Mutational analysis of a minibinder against uracil phosphoribosyltransferase

The target was uracil phosphoribosyltransferase from the PVC group.

Target sequence: MTDTNPGGLVVFDHPLIRHKLTLIRDERTSHRLFRATLAQIAGLMVYEVTRSFETESFRVRTPLVETTGYRVRGTITVVPVLRAGSGMIDGILDIMPEARVGHLGMARDESTLEPKTYLSKLPKDLAAGPVILVDPMLATGGSASAAVRLLREAGATDLRMICLVAAPEGVARMRRDHPDLRIYAAALDERLNEKGYILPGLGDAGDRMYGTT

Starting binder sequence: MKTLKEVTKEFLEDYDEDYEKQFNRYMKSGVFDSPEEFRKIYLSEMEEEYEHVLKRYFKRLKEQQ

All structures and effects on binding were computed predictions, not measurements.

1. The binder bearing aspartate 14 to valine, arginine 25 to tryptophan and valine 53 to isoleucine was predicted to engage the target far more tightly than the starting design did. In the first helix, Val14 exchanged salt bridges to target Arg32 and Arg35 for contact with Tyr210, while Trp25 covered target Ser86 and Val101 as well as the Ile89, Asp90 and Leu93 that arginine had reached. In the second helix, Ile53 added target Tyr210 to its contact with Thr212. Greater nonpolar burial probably helped, although no mutation could be credited alone. This mutant became the current lead, carrying all three forward.

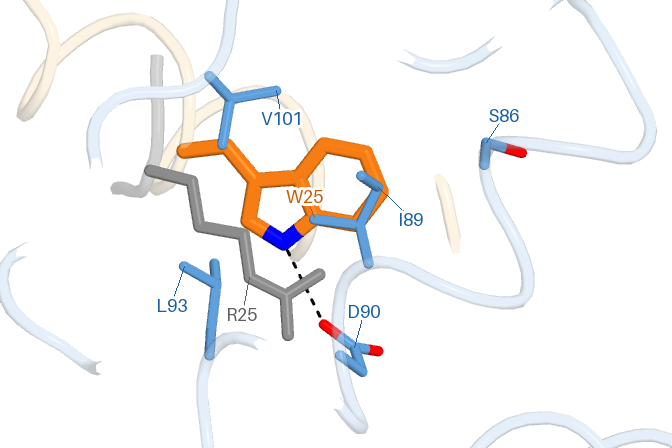
Arginine 25 to tryptophan, with the old side chain gray, the new one orange, and target Ser86, Ile89, Asp90, Leu93 and Val101 blue. Throughout, dashed lines are the polar contacts of just the one model drawn; some don't hold up in repeat predictions, and the text doesn't count them.

2. When tyrosine 26 to histidine, glutamate 48 to proline and glutamate 63 to lysine were introduced into the current lead, predicted binding was greatly weakened. Tyr26, in the first helix, had lain against the target strand from Val101 to His103, hydrogen bonding to His103 and the Gly102 backbone, whereas both glutamates were peripheral. The mutant could not be placed reliably, so loss of these contacts and distortion of the second helix by proline remained conjectures.

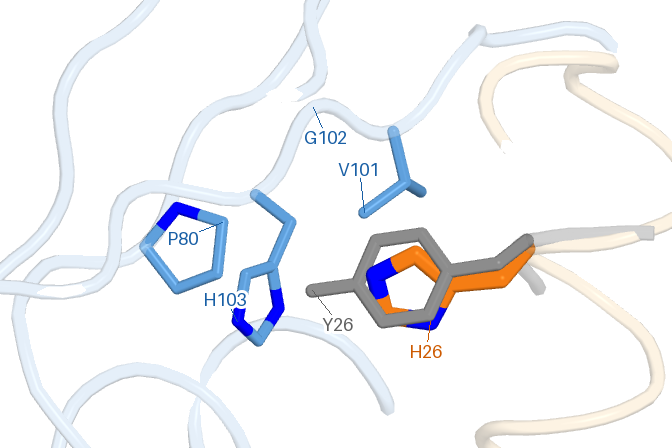
Tyrosine 26 to histidine, with target Pro80, Val101, Gly102 and His103.

3. The mutant with phenylalanine 32 to tyrosine, glutamate 45 to alanine and arginine 56 to lysine was a weaker predicted hit than the current lead. Tyr32, in the connecting loop, gained a hydrogen bond to target His103, but Ala45 surrendered those to target His103 and Tyr118. Lys56 paired with target Asp207 alone, where arginine had also bridged Asp204. These polar losses along the second helix plausibly outweighed the gain.

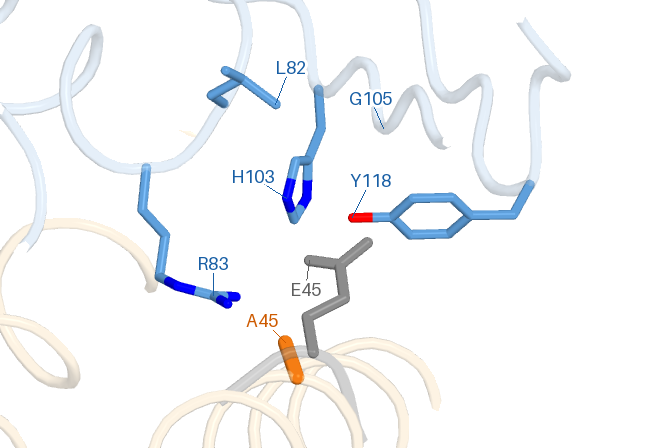
Glutamate 45 to alanine, with target Arg83, His103 and Tyr118.

4. The binder bearing glutamate 10 to aspartate, aspartate 18 to asparagine and valine 31 to lysine was expected to engage the target far less tightly than the current lead did. Previously, Glu10 had hydrogen bonded to target His31, Asp18 had paired with target Arg35, and Val31 in the loop had rested on target Lys121, Leu122 and Pro123. No dependable binding mode emerged, leaving the cause unresolved, although lysine would seem a poor neighbour for the target's positive Lys121.

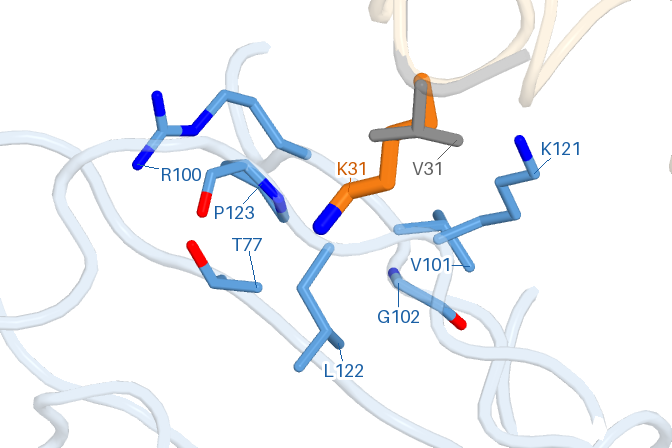
Valine 31 to lysine, laid onto the earlier design's pose, with target Arg100, Lys121, Leu122 and Pro123.

5. When lysine 2 to serine was introduced, modelled binding was weakened relative to the current lead. Near the binder's amino terminus, Lys2 had hydrogen bonded to the backbone of target Gly211, whereas the shorter serine only grazed Thr213. Binder Arg60 also lost its bonds to target Asp207 and Thr212, suggesting a looser hold on the end of the target chain.

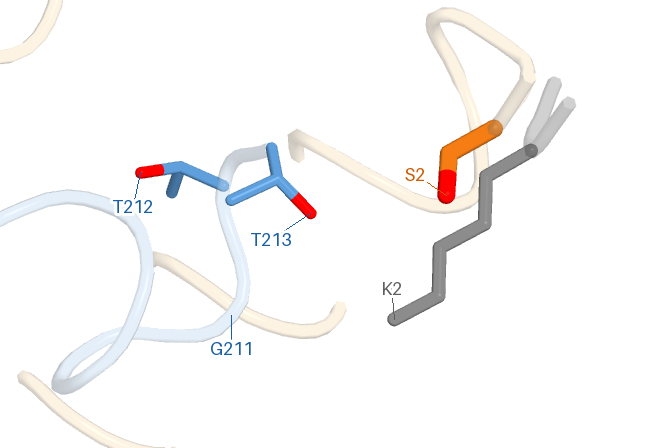
Lysine 2 to serine, with target Gly211, Thr212 and Thr213.

6. The mutant with glutamate 49 to arginine was computed to be a weaker hit than the current lead. Glu49, in the second helix, had lain against target Arg83 and Tyr210. Arginine kept both contacts and gained a salt bridge to target Asp207, but brought its positive charge close to Arg83. Repulsion may have contributed, as may the loss of contacts elsewhere, including that of binder Arg56 with target Asp204.

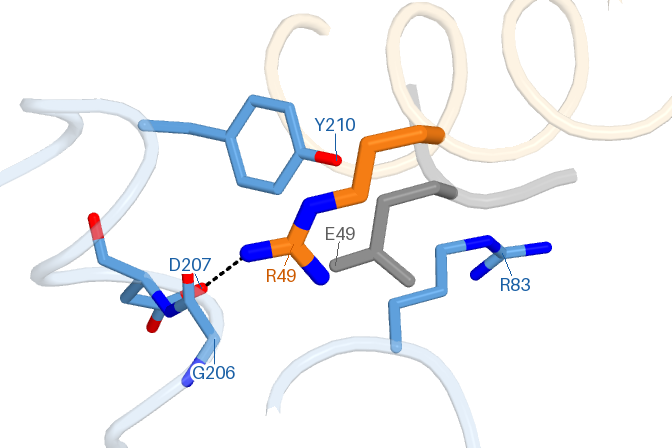
Glutamate 49 to arginine, with target Arg83, Gly206, Asp207 and Tyr210.

7. The binder bearing tyrosine 26 to alanine was predicted to engage the target far less tightly than the current lead did. The ring's coverage of target Val101, Gly102 and His103 disappeared along with its hydrogen bonds, leaving a marginal contact with His103. This single mutation implicated Tyr26 as an anchor, presumably because it offered the target strand both a broad surface and a hydroxyl group.

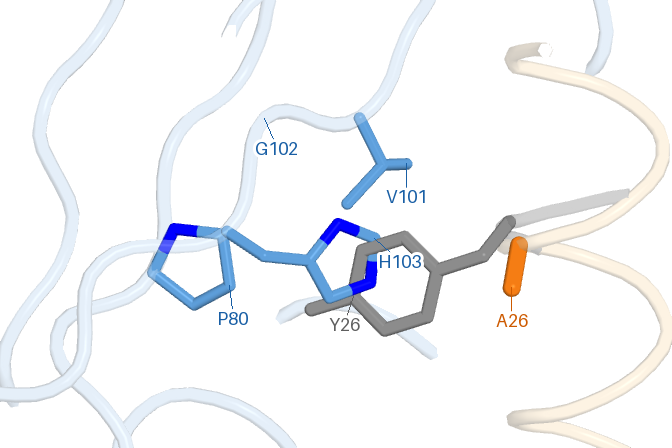
Tyrosine 26 to alanine, with target Pro80, Val101, Gly102 and His103.

8. When aspartate 18 to tryptophan, valine 31 to tryptophan and isoleucine 53 to glycine were introduced into the current lead, computed binding was severely weakened. The complex was too uncertain for new contacts to be assigned. The mutations removed the charge that had paired with target Arg35, added bulk beside target Lys121 to Pro123, and deleted the side chain that had met target Tyr210 and Thr212. Any of these could have contributed.

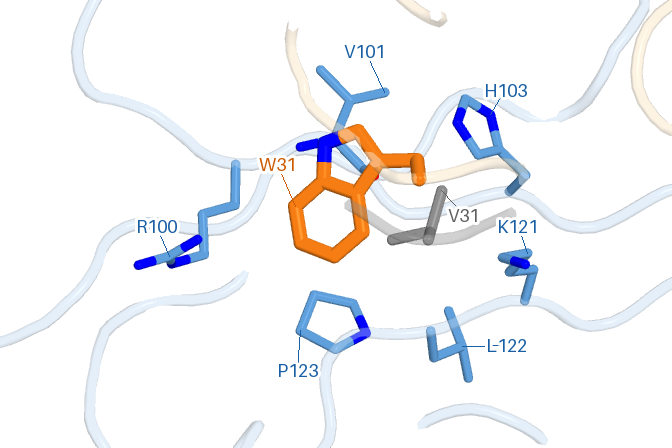
Valine 31 to tryptophan, with target Arg100, Lys121, Leu122 and Pro123.

9. The mutant with glutamate 45 to serine, glutamate 49 to glutamine and arginine 56 to phenylalanine was a weaker modelled hit than the current lead. Gln49 hydrogen bonded to target Arg83 but left Tyr210, and neither Ser45 nor Phe56 found a lasting partner. The second helix thus lost its bonds to target His103, Tyr118, Asp204 and Asp207, which suggested that this polar surface suited long, charged side chains.

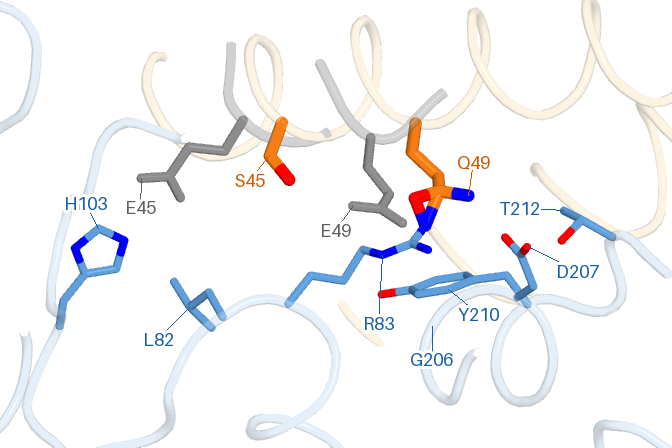
Glutamate 45 to serine and glutamate 49 to glutamine, with target Arg83, His103, Asp207 and Tyr210.

10. The binder bearing glutamate 10 to asparagine was predicted to engage the target more tightly than the current lead did. Glutamate, in the first helix, had hydrogen bonded to target His31. Asparagine instead rested against that histidine and bonded to the backbone of target Gly211, while binder Glu45 gained a salt bridge to target Arg83. Unlike a carboxylate, an amide can donate a hydrogen bond, which may explain its fit here. The mutation was retained, and this mutant became the current lead.

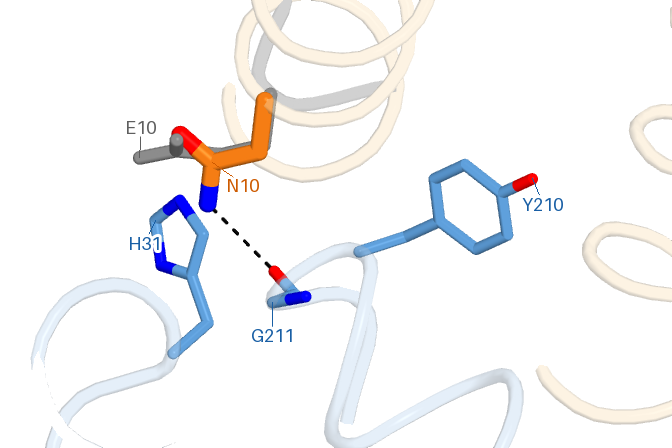
Glutamate 10 to asparagine, with target His31, Tyr210 and Gly211.

11. When glutamine 22 to methionine was introduced into the current lead, predicted binding was left essentially unchanged. A hydrogen bond from this first-helix position to target Arg83 gave way to packing against the same residue, and binder Glu45 lost its salt bridge there. The new contact apparently offset the polar losses, and the mutation was not carried forward.

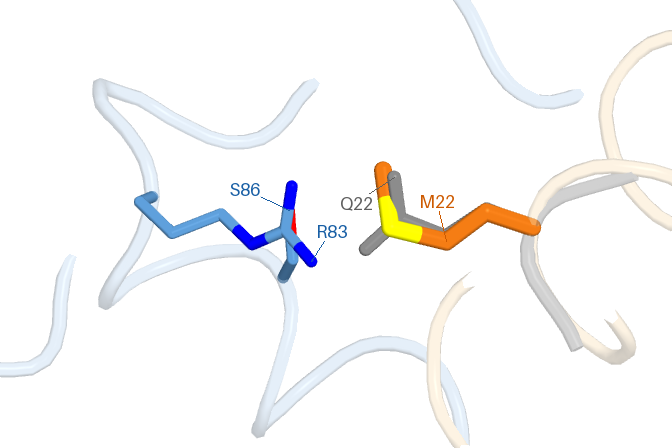
Glutamine 22 to methionine, with target Arg83 and Ser86.

12. The mutant with aspartate 18 to glycine was a weaker predicted hit than the current lead. Glycine offered nothing in place of the salt bridge to target Arg35. Binder Glu17 also lost its pairing with target Arg32, and binder Tyr26 its hydrogen bond to target Gly102. Both the missing charge and glycine's tendency to loosen a helix were plausible causes.

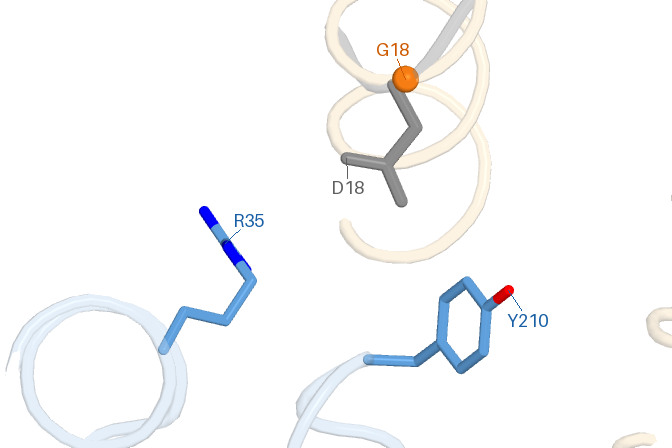
Aspartate 18 to glycine, with target Arg35 and Tyr210.

13. The binder bearing lysine 21 to histidine, tyrosine 26 to aspartate and phenylalanine 32 to leucine was modelled as engaging the target far less tightly than the current lead did. His21 lost the salt bridge to target Asp90. Asp26 hydrogen bonded to target His103 but no longer covered the strand, while Leu32 preserved contact with target His103 and Lys121. The result agreed with a need for Tyr26, without isolating it.

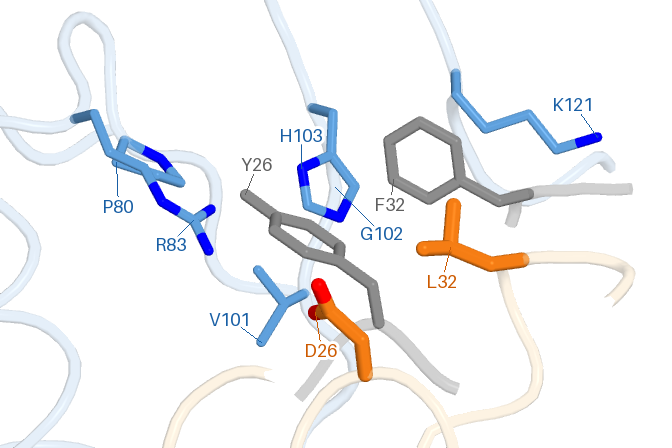
Tyrosine 26 to aspartate and phenylalanine 32 to leucine, with target Val101, Gly102, His103 and Lys121.

14. When valine 7 to leucine, glutamate 49 to arginine and arginine 56 to tyrosine were introduced into the current lead, expected binding was weakened. Leu7 met target Thr212 as valine had. Arg49 paired with target Asp207, this time without evident repulsion from Arg83, but Tyr56 abandoned the salt bridges to target Asp204 and Asp207. An arginine at binder position 49 therefore seemed an inadequate substitute for one at 56.

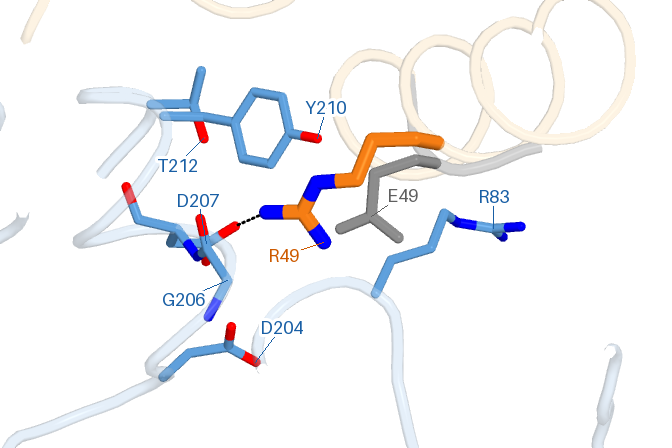
Glutamate 49 to arginine, with target Arg83, Asp204, Gly206, Asp207 and Tyr210.

15. The mutant with asparagine 10 to aspartate was computed to be a weaker hit than the current lead. Aspartate still touched target His31 but lacked the hydrogen bond to the Gly211 backbone, which binder Lys2 took up instead. Because the two side chains are almost identical in size, the comparison pointed to the neutral amide, rather than shortness, as the advantage of asparagine.

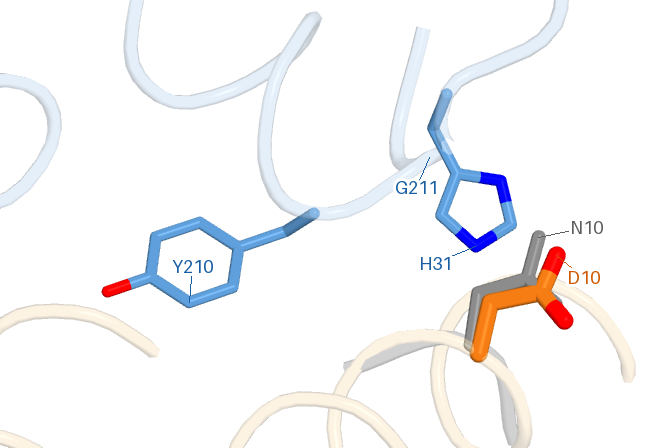
Asparagine 10 to aspartate, with target His31, Tyr210 and Gly211.

16. The binder bearing glutamine 22 to aspartate, serine 29 to arginine and glutamate 49 to histidine was predicted to engage the target far less tightly than the current lead did. Ser29 had sat against target Arg100 and bonded to the Val101 backbone, while Gln22 and Glu49 had both contacted target Arg83. A bulky positive residue beside target Arg100 might have been disruptive, but no trustworthy arrangement of the complex was available to support this.

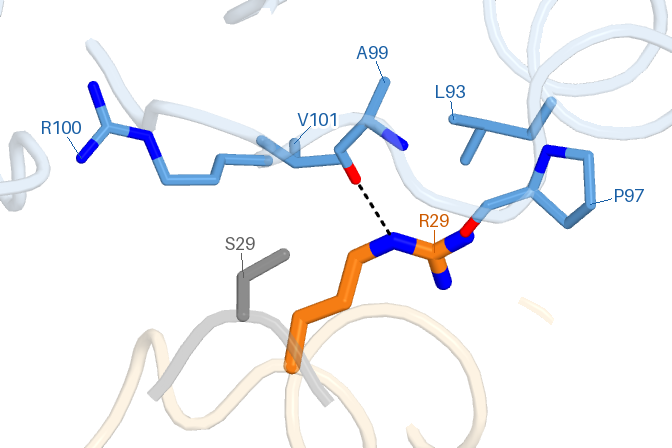
Serine 29 to arginine, with target Leu93, Pro97, Arg100 and Val101.

17. When valine 7 to leucine, tyrosine 26 to arginine and lysine 28 to histidine were introduced into the current lead, modelled binding was greatly weakened. Leu7 stayed on target Thr212, and His28 lost lysine's hydrogen bond to the backbone of target Pro97. Arg26 still touched target Val101 and bonded to the Gly102 backbone, but no longer lay across Gly102 and His103. That hydrogen bond appeared insufficient without the ring, although the other mutations confounded the comparison.

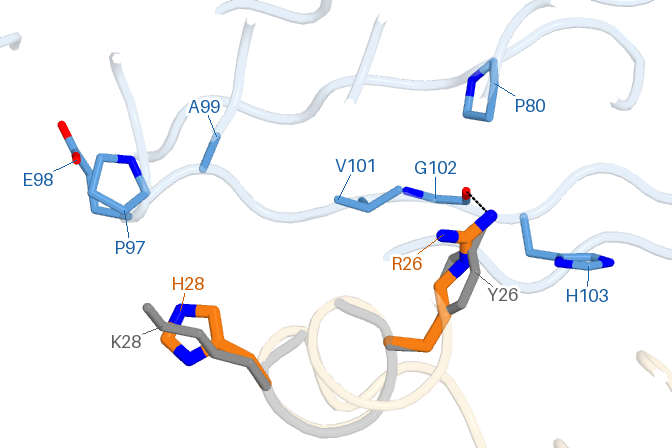
Tyrosine 26 to arginine and lysine 28 to histidine, with target Pro97, Val101, Gly102 and His103.

18. The mutant with valine 14 to alanine, glutamate 17 to tyrosine and arginine 60 to valine was a weaker predicted hit than the current lead. Ala14 retained target Tyr210 but lost Arg35, and Tyr17 leaned on target Arg35 in place of a salt bridge to Arg32. Val60 relinquished target Asp207, Thr212 and Thr213. Poorer charge pairing on both helices was a likely explanation.

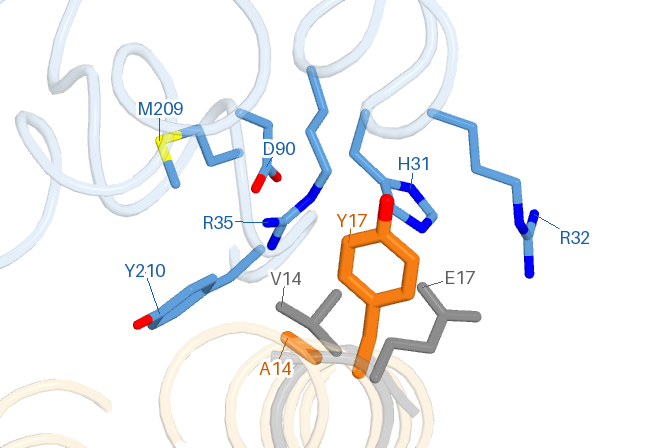
Valine 14 to alanine and glutamate 17 to tyrosine, with target His31, Arg32, Arg35 and Tyr210.

The best design overall was mutant 10, which combined glutamate 10 to asparagine, aspartate 14 to valine, arginine 25 to tryptophan and valine 53 to isoleucine. It was predicted to bind far better than the starting design, through a confidently modelled interface.

Final binder sequence: MKTLKEVTKNFLEVYDEDYEKQFNWYMKSGVFDSPEEFRKIYLSEMEEEYEHILKRYFKRLKEQQ

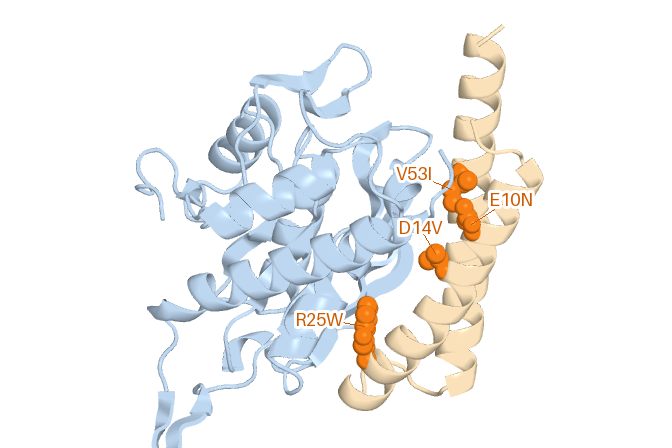
The final complex, with the target pale blue, the binder pale orange and the side chains that differ from the start as orange spheres.

Taken together, the predictions favored an aromatic anchor on the target strand from Val101 to His103. Tyrosine at binder position 26 was the clearest requirement, since every mutant lacking it fared far worse. Tryptophan at 25, over target Ile89 and Leu93, and the branched nonpolar Val14 and Ile53, around target Tyr210, were favored as a group. Near target Gly211, the binder did better with asparagine than with either acid at 10, and with lysine than with serine at 2.

Around these contacts, the predictions favored complementary charge: aspartate at binder position 18 for target Arg35, glutamates at 45 and 49 near target Arg83, and arginines at 56 and 60 for the target's acidic Asp204 and Asp207 patch. The evidence for positions 45, 56 and 60 came only from combined mutations. The changes to avoid were replacing binder Tyr26, stripping these charges and placing arginine at 49. Less certainly, the predictions also disfavored glycine or proline within the helices, and bulky or positive side chains in place of the binder's compact Ser29 and Val31.